# Side-chain swaps in an antibody Fv against a bacterial HEAT repeat protein

The target is a bacterial HEAT repeat domain-containing protein.

Target sequence: MNPELKNLIDSFDSLDPKGQIRLLRALEELDAIEAYDQVRHWFLKTKDEKVKDEALKTLKSFDRKLQKVERQEARYSAKIARPIDNIDPFKSPYGSGRMQ

Starting Fv, numbered sequentially along each chain: VH: EVQLVESGPALVKPTQTLTLTCSFSGFSLSTDGIHVSWIRQPPGKALEWLALIGLINGADYITYSSSLKTRLTISKDTSKSQVVLTMTNMDPVDTATYYCARVRESPNYQDDEIDLWGRGTLVTVSS VL: QPVLTQPPSASGTPGQRVTISCSGSSSIILVNSVSWYQQVPGTAPKLLIYGNNKRPSGVPDRFSGSKSATSASLAISGLQSEDEADYYCAAGDNGNPYAWVFGGGTKLTVL

All structures and binding effects here are computed rather than measured, and may be mistaken.

## 1. Heavy N108Y

The heavy N108Y variant is predicted to associate with the target less readily than the baseline, which is the starting Fv. In CDR-H3, asparagine 108 shares a backbone hydrogen bond with target R25, whereas tyrosine yields no reliable model of the complex. A backbone bond need not depend on the side chain, so the bulky ring may instead disturb how the loop sits.

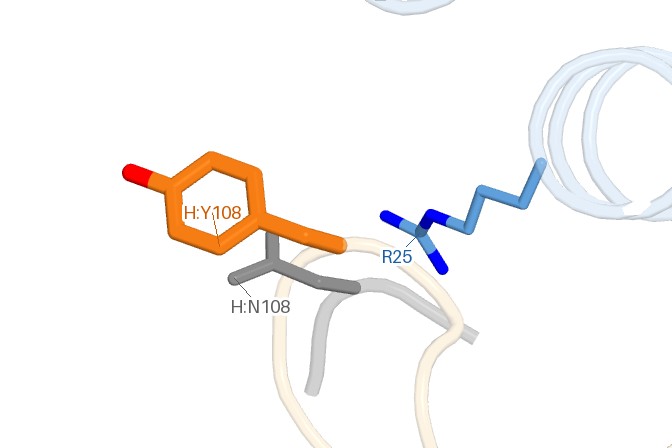
Heavy N108Y beside target R25, with the old side chain in gray, the new one in orange and the target in blue. Dashes in these pictures mark polar contacts in a single prediction; the text goes by what most predictions agree on, which may be fewer bonds.

## 2. Light N32L

Light N32L probably makes binding far looser than the baseline's, according to the prediction. This CDR-L1 asparagine forms a hydrogen bond with target R22. Leucine is similar in size but has no polar group to offer arginine, which may be why the variant cannot be placed on the target with confidence.

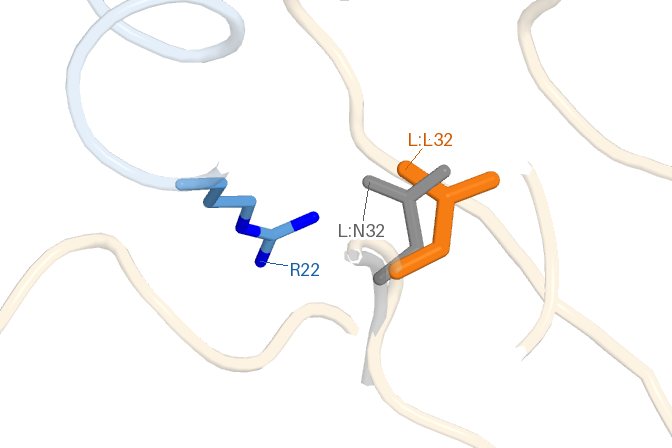
Light N32L laid onto the earlier design's pose, with target R22.

## 3. Light N32M

With light N32M in place, predicted binding falls steeply. No dependable bound arrangement emerges. Methionine is more flexible than leucine but is also a poor substitute for the amide that bonds to target R22, suggesting that flexibility cannot make up for polarity.

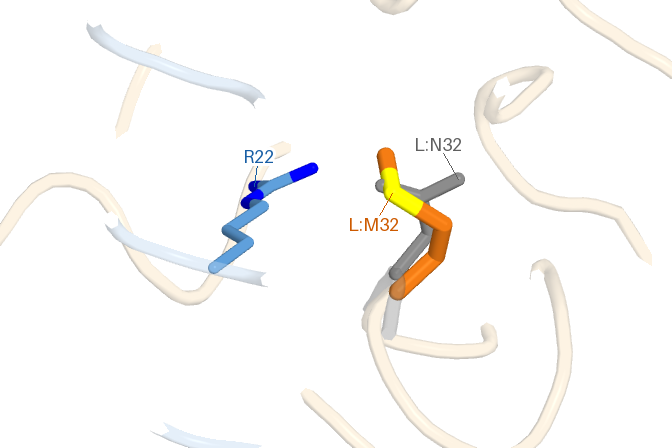
Light N32M superimposed on the earlier design's pose, near target R22.

## 4. Heavy Y109G

Here the swap is heavy Y109G, and it greatly diminishes predicted binding. The CDR-H3 tyrosine lies against target K18 and I21 and makes a backbone hydrogen bond to target R22. With glycine, the complex is too uncertain to interpret. Removing the ring plausibly costs packing surface and also loosens the loop.

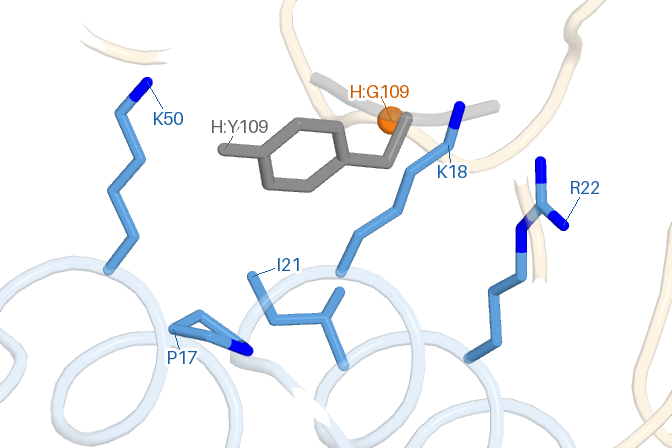
Heavy Y109G among target P17, K18, I21, R22 and K50.

## 5. Light L30F

For the light L30F variant, the computed result is a large loss of binding relative to the baseline. The CDR-L1 leucine rests on a nonpolar helical patch formed by target A26 and L30. Phenylalanine is also hydrophobic, so size or shape is the likelier problem, although there is no trustworthy pose to confirm this.

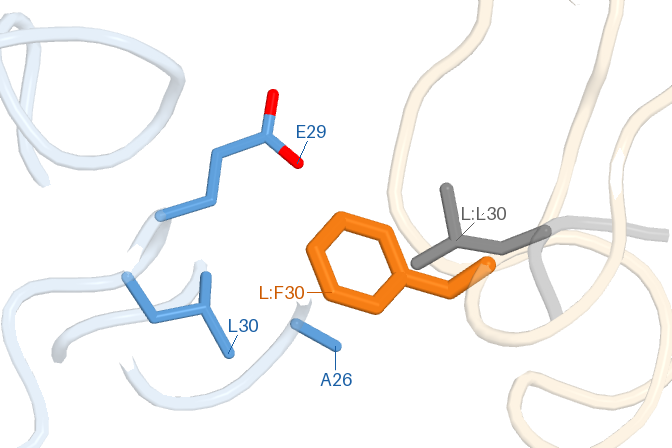
Light L30F with target A26, E29 and L30.

## 6. Light Y98I

The light Y98I variant is expected to associate less readily than the baseline. Tyrosine 98 of CDR-L3 leans on target K18, while the variant's contacts remain unresolved. A short, branched isoleucine may cover the long lysine side chain less well than a flat ring does.

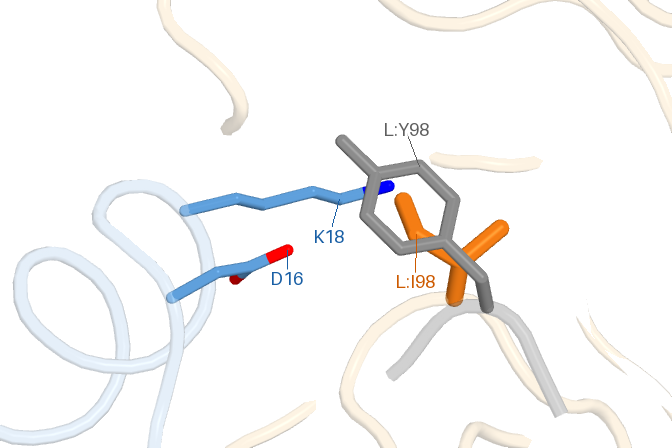
Light Y98I near target D16 and K18.

## 7. Heavy Y109R

Heavy Y109R gives a complex predicted to be much looser than the baseline. Its geometry is left in doubt. Arginine puts a positive charge where tyrosine meets target K18, I21 and R22, so it may be repelled by the basic residues while serving the isoleucine poorly.

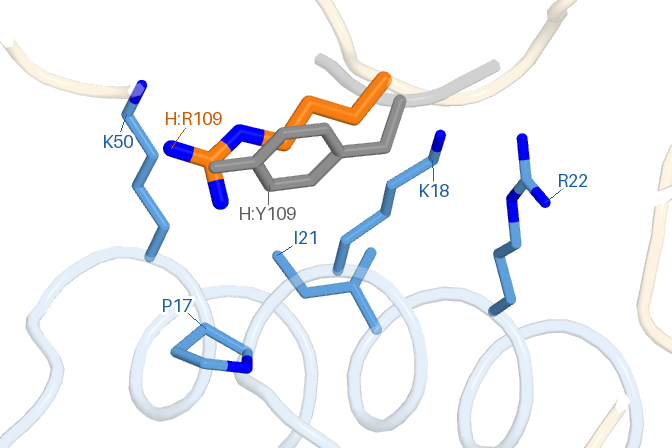
Heavy Y109R with target P17, K18, I21, R22 and K50.

## 8. Light N32Y

With light N32Y in place, modelled binding drops sharply. Tyrosine can form hydrogen bonds, yet no credible pose shows it taking over the bond to target R22. Together with leucine and methionine, it suggests that this site needs a polar group at asparagine's short reach.

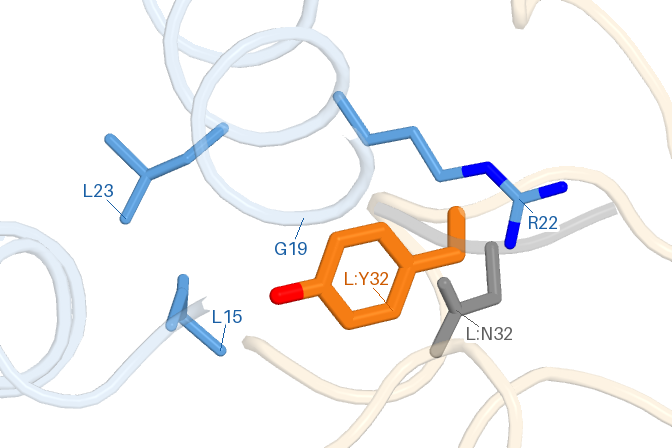
Light N32Y among target L15, G19, R22 and L23.

## 9. Heavy Y109I

Here heavy Y109I is examined, and computed binding is greatly reduced. Isoleucine offers nonpolar surface in place of the ring that lies on target K18 and I21, but the variant has no convincing placement. Hydrophobicity alone appears insufficient.

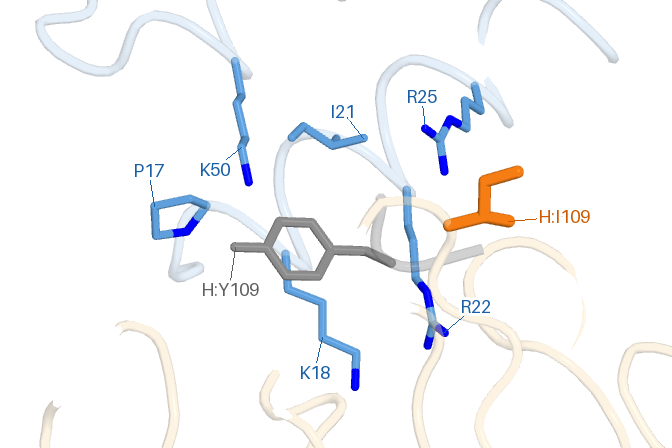
Heavy Y109I laid onto the earlier design's pose, with target P17, K18, I21, R22, R25 and K50.

## 10. Heavy Y109S

For heavy Y109S, the result is a large predicted loss against the baseline. Serine retains a hydroxyl but lacks the ring that covers target K18 and I21, and the bound structure is again uncertain. Glycine, arginine, isoleucine and serine all fare poorly, which points to a need for the broad aromatic side chain.

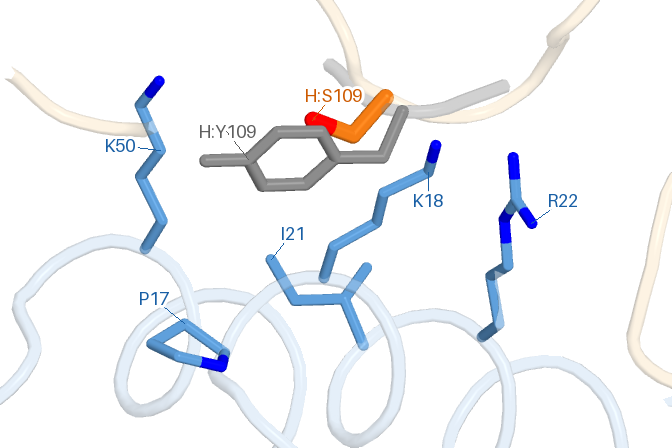
Heavy Y109S beside target P17, K18, I21, R22 and K50.

## 11. Light P97N

The light P97N variant is predicted to associate far less readily than the baseline. The CDR-L3 proline touches target K18, and its replacement leaves no well-defined complex. Because proline restricts the backbone, the swap may sacrifice loop shape as well as contact. The baseline is still the starting Fv.

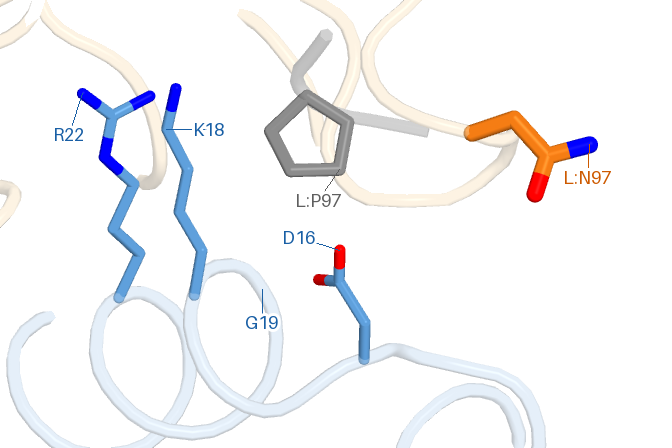
Light P97N superimposed on the earlier design's pose, with target D16, K18, G19 and R22.

## 12. Heavy E105D

Heavy E105D probably binds more tightly than the baseline, by prediction. The CDR-H3 glutamate both lies against target K18 and forms a salt bridge with it. Aspartate, one methylene shorter, keeps only the salt bridge, while light Y98 gains contact with target D16. The shorter acid may hold the charge pair with less flexibility or let nearby loops settle. The swap is carried forward.

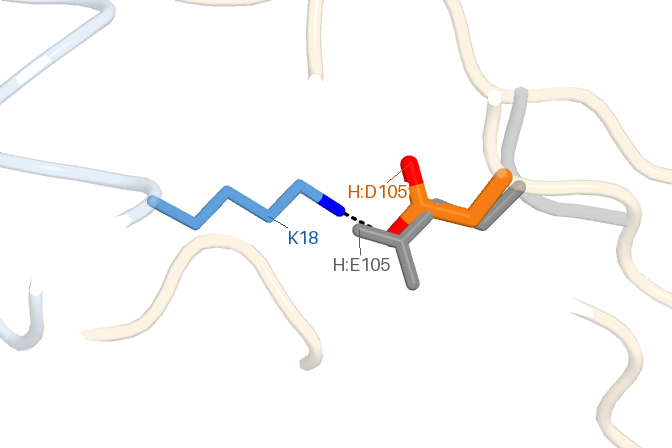
Heavy E105D with target K18.

## 13. Light G92Q

With light G92Q added to the new baseline, predicted binding rises sharply. The CDR-L3 glycine has no consistent contact with the target, whereas glutamine reaches target R22 with a hydrogen bond. Its amide oxygen is a natural acceptor for arginine.

Other contacts shift too. Heavy Y109 now touches target K50 in place of K18, and heavy Q110 settles against target R22 and hydrogen-bonds to target R25. Light P97 loses contact with target G19, as does light Y98 with target D16. The gain may therefore reflect both the new bond and a reseating of CDR-H3. This swap joins heavy E105D in the baseline.

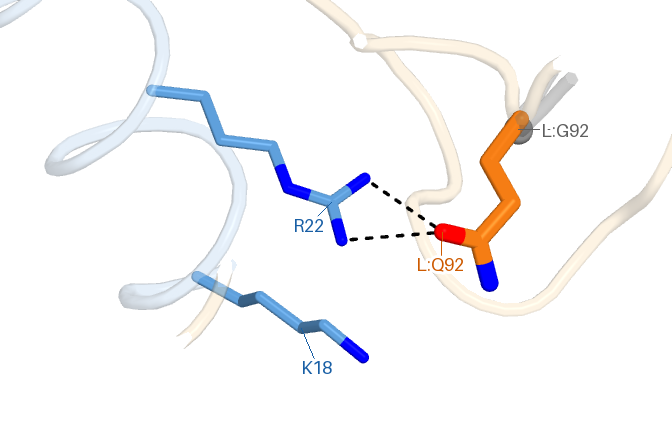
Light G92Q near target K18 and R22.

## 14. Light P97L

Here the swap is light P97L, which greatly weakens expected binding. In the current baseline, proline contacts target D16 and K18. Leucine instead lies across target K18, G19 and R22, and neighbouring light Y98 loses its hold on target K18. As with asparagine, a reasonable inference is that the loop needs proline for its shape. Proline stays.

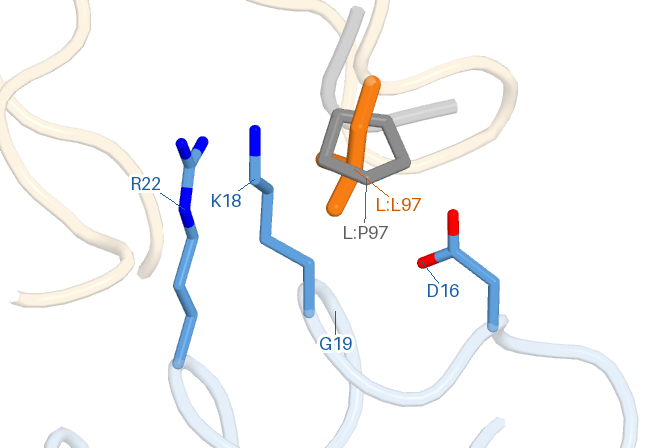
Light P97L with target D16, K18, G19 and R22.

## 15. Light Y98W

For light Y98W, the computed result is a loss relative to the baseline. Tryptophan keeps tyrosine's contact with target K18, extends to target G19 and R22, and hydrogen-bonds to target D16. These added contacts do not explain the loss, and they show that touching more of the target is no guarantee of improvement. Tyrosine is retained.

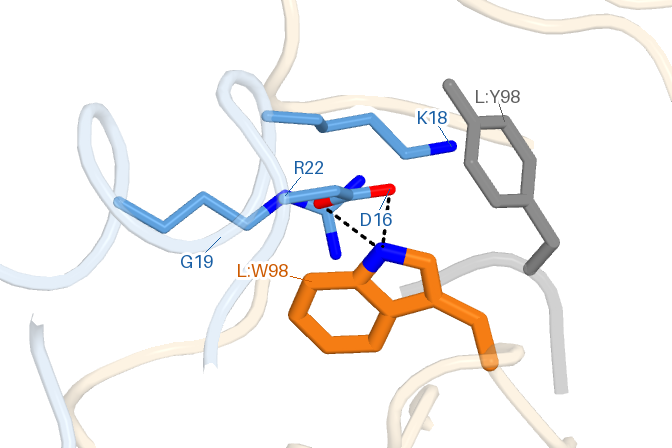
Light Y98W among target D16, K18, G19 and R22.

## 16. Light L30F

Light L30F, now combined with heavy D105 and light Q92, is predicted to associate less readily than the baseline. Phenylalanine keeps leucine's contacts with target A26 and L30 and also reaches target E29. The ring may overhang the small nonpolar patch onto a charged neighbour. Leucine is favored in both backgrounds and stays.

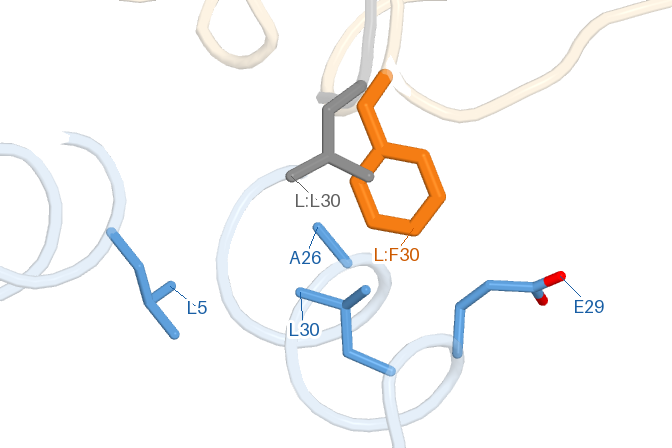
Light L30F beside target L5, A26, E29 and L30.

## 17. Light G95F

Light G95F gives a complex predicted to be tighter than the baseline. The CDR-L3 glycine only grazes target L15, whereas phenylalanine rests on the helix bearing target L8 and S11. Heavy Y109 also regains contact with target K18, and light Y98 with target D16. Covering the nonpolar target L8 with a ring is a plausible source of the gain, and the swap is kept.

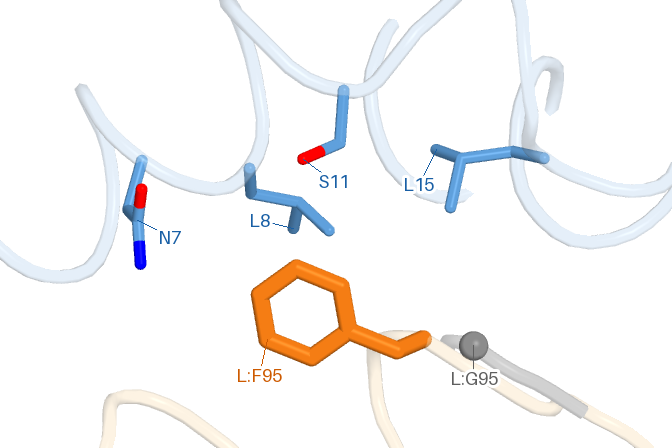
Light G95F with target N7, L8, S11 and L15.

## The resulting design

The best design carries heavy E105D, light G92Q and light G95F. It is predicted to bind far better than the starting Fv, and its interface is modelled with confidence.

Final sequence: VH: EVQLVESGPALVKPTQTLTLTCSFSGFSLSTDGIHVSWIRQPPGKALEWLALIGLINGADYITYSSSLKTRLTISKDTSKSQVVLTMTNMDPVDTATYYCARVRDSPNYQDDEIDLWGRGTLVTVSS VL: QPVLTQPPSASGTPGQRVTISCSGSSSIILVNSVSWYQQVPGTAPKLLIYGNNKRPSGVPDRFSGSKSATSASLAISGLQSEDEADYYCAAQDNFNPYAWVFGGGTKLTVL

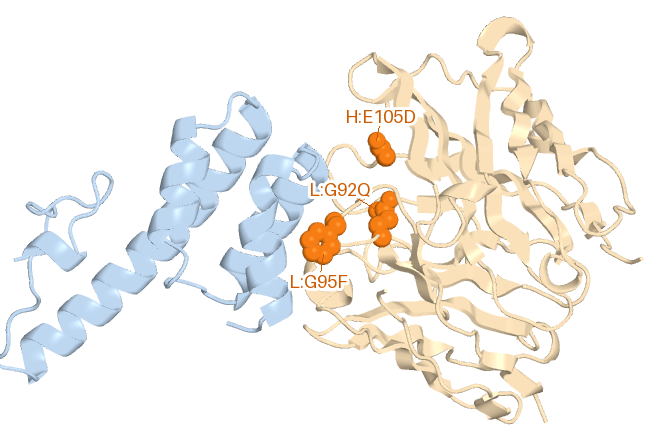
The whole final complex, with the target in pale blue, the binder in pale orange, and heavy D105, light Q92 and light F95 as orange spheres.

## What this target wants from a binder

The predictions favor a binder organized around the basic target residues K18 and R22. Acids meet their charges: heavy D105, preferred over glutamate, pairs with target K18, and heavy D112, which is never varied, pairs with both. Amides at light N32 and Q92 hydrogen-bond to target R22. Nearby, heavy N108 and Q110 engage target R25.

Around this polar centre, the favored packing residues are tyrosine at heavy 109 against target K18, I21 and K50, and proline and tyrosine at light 97 and 98 against target D16 and K18. Leucine suits light 30, facing target A26 and L30, and phenylalanine suits light 95, facing target L8 and S11.

The predictions argue against removing the ring of heavy Y109, putting nonpolar or bulky residues at light 32, replacing light P97 or Y98, and enlarging heavy N108 or light L30 to an aromatic. They favor preserving established contacts, adjusting the reach of an acid while keeping its charge, and adding suitable side chains where glycines leave nearby target surface unused.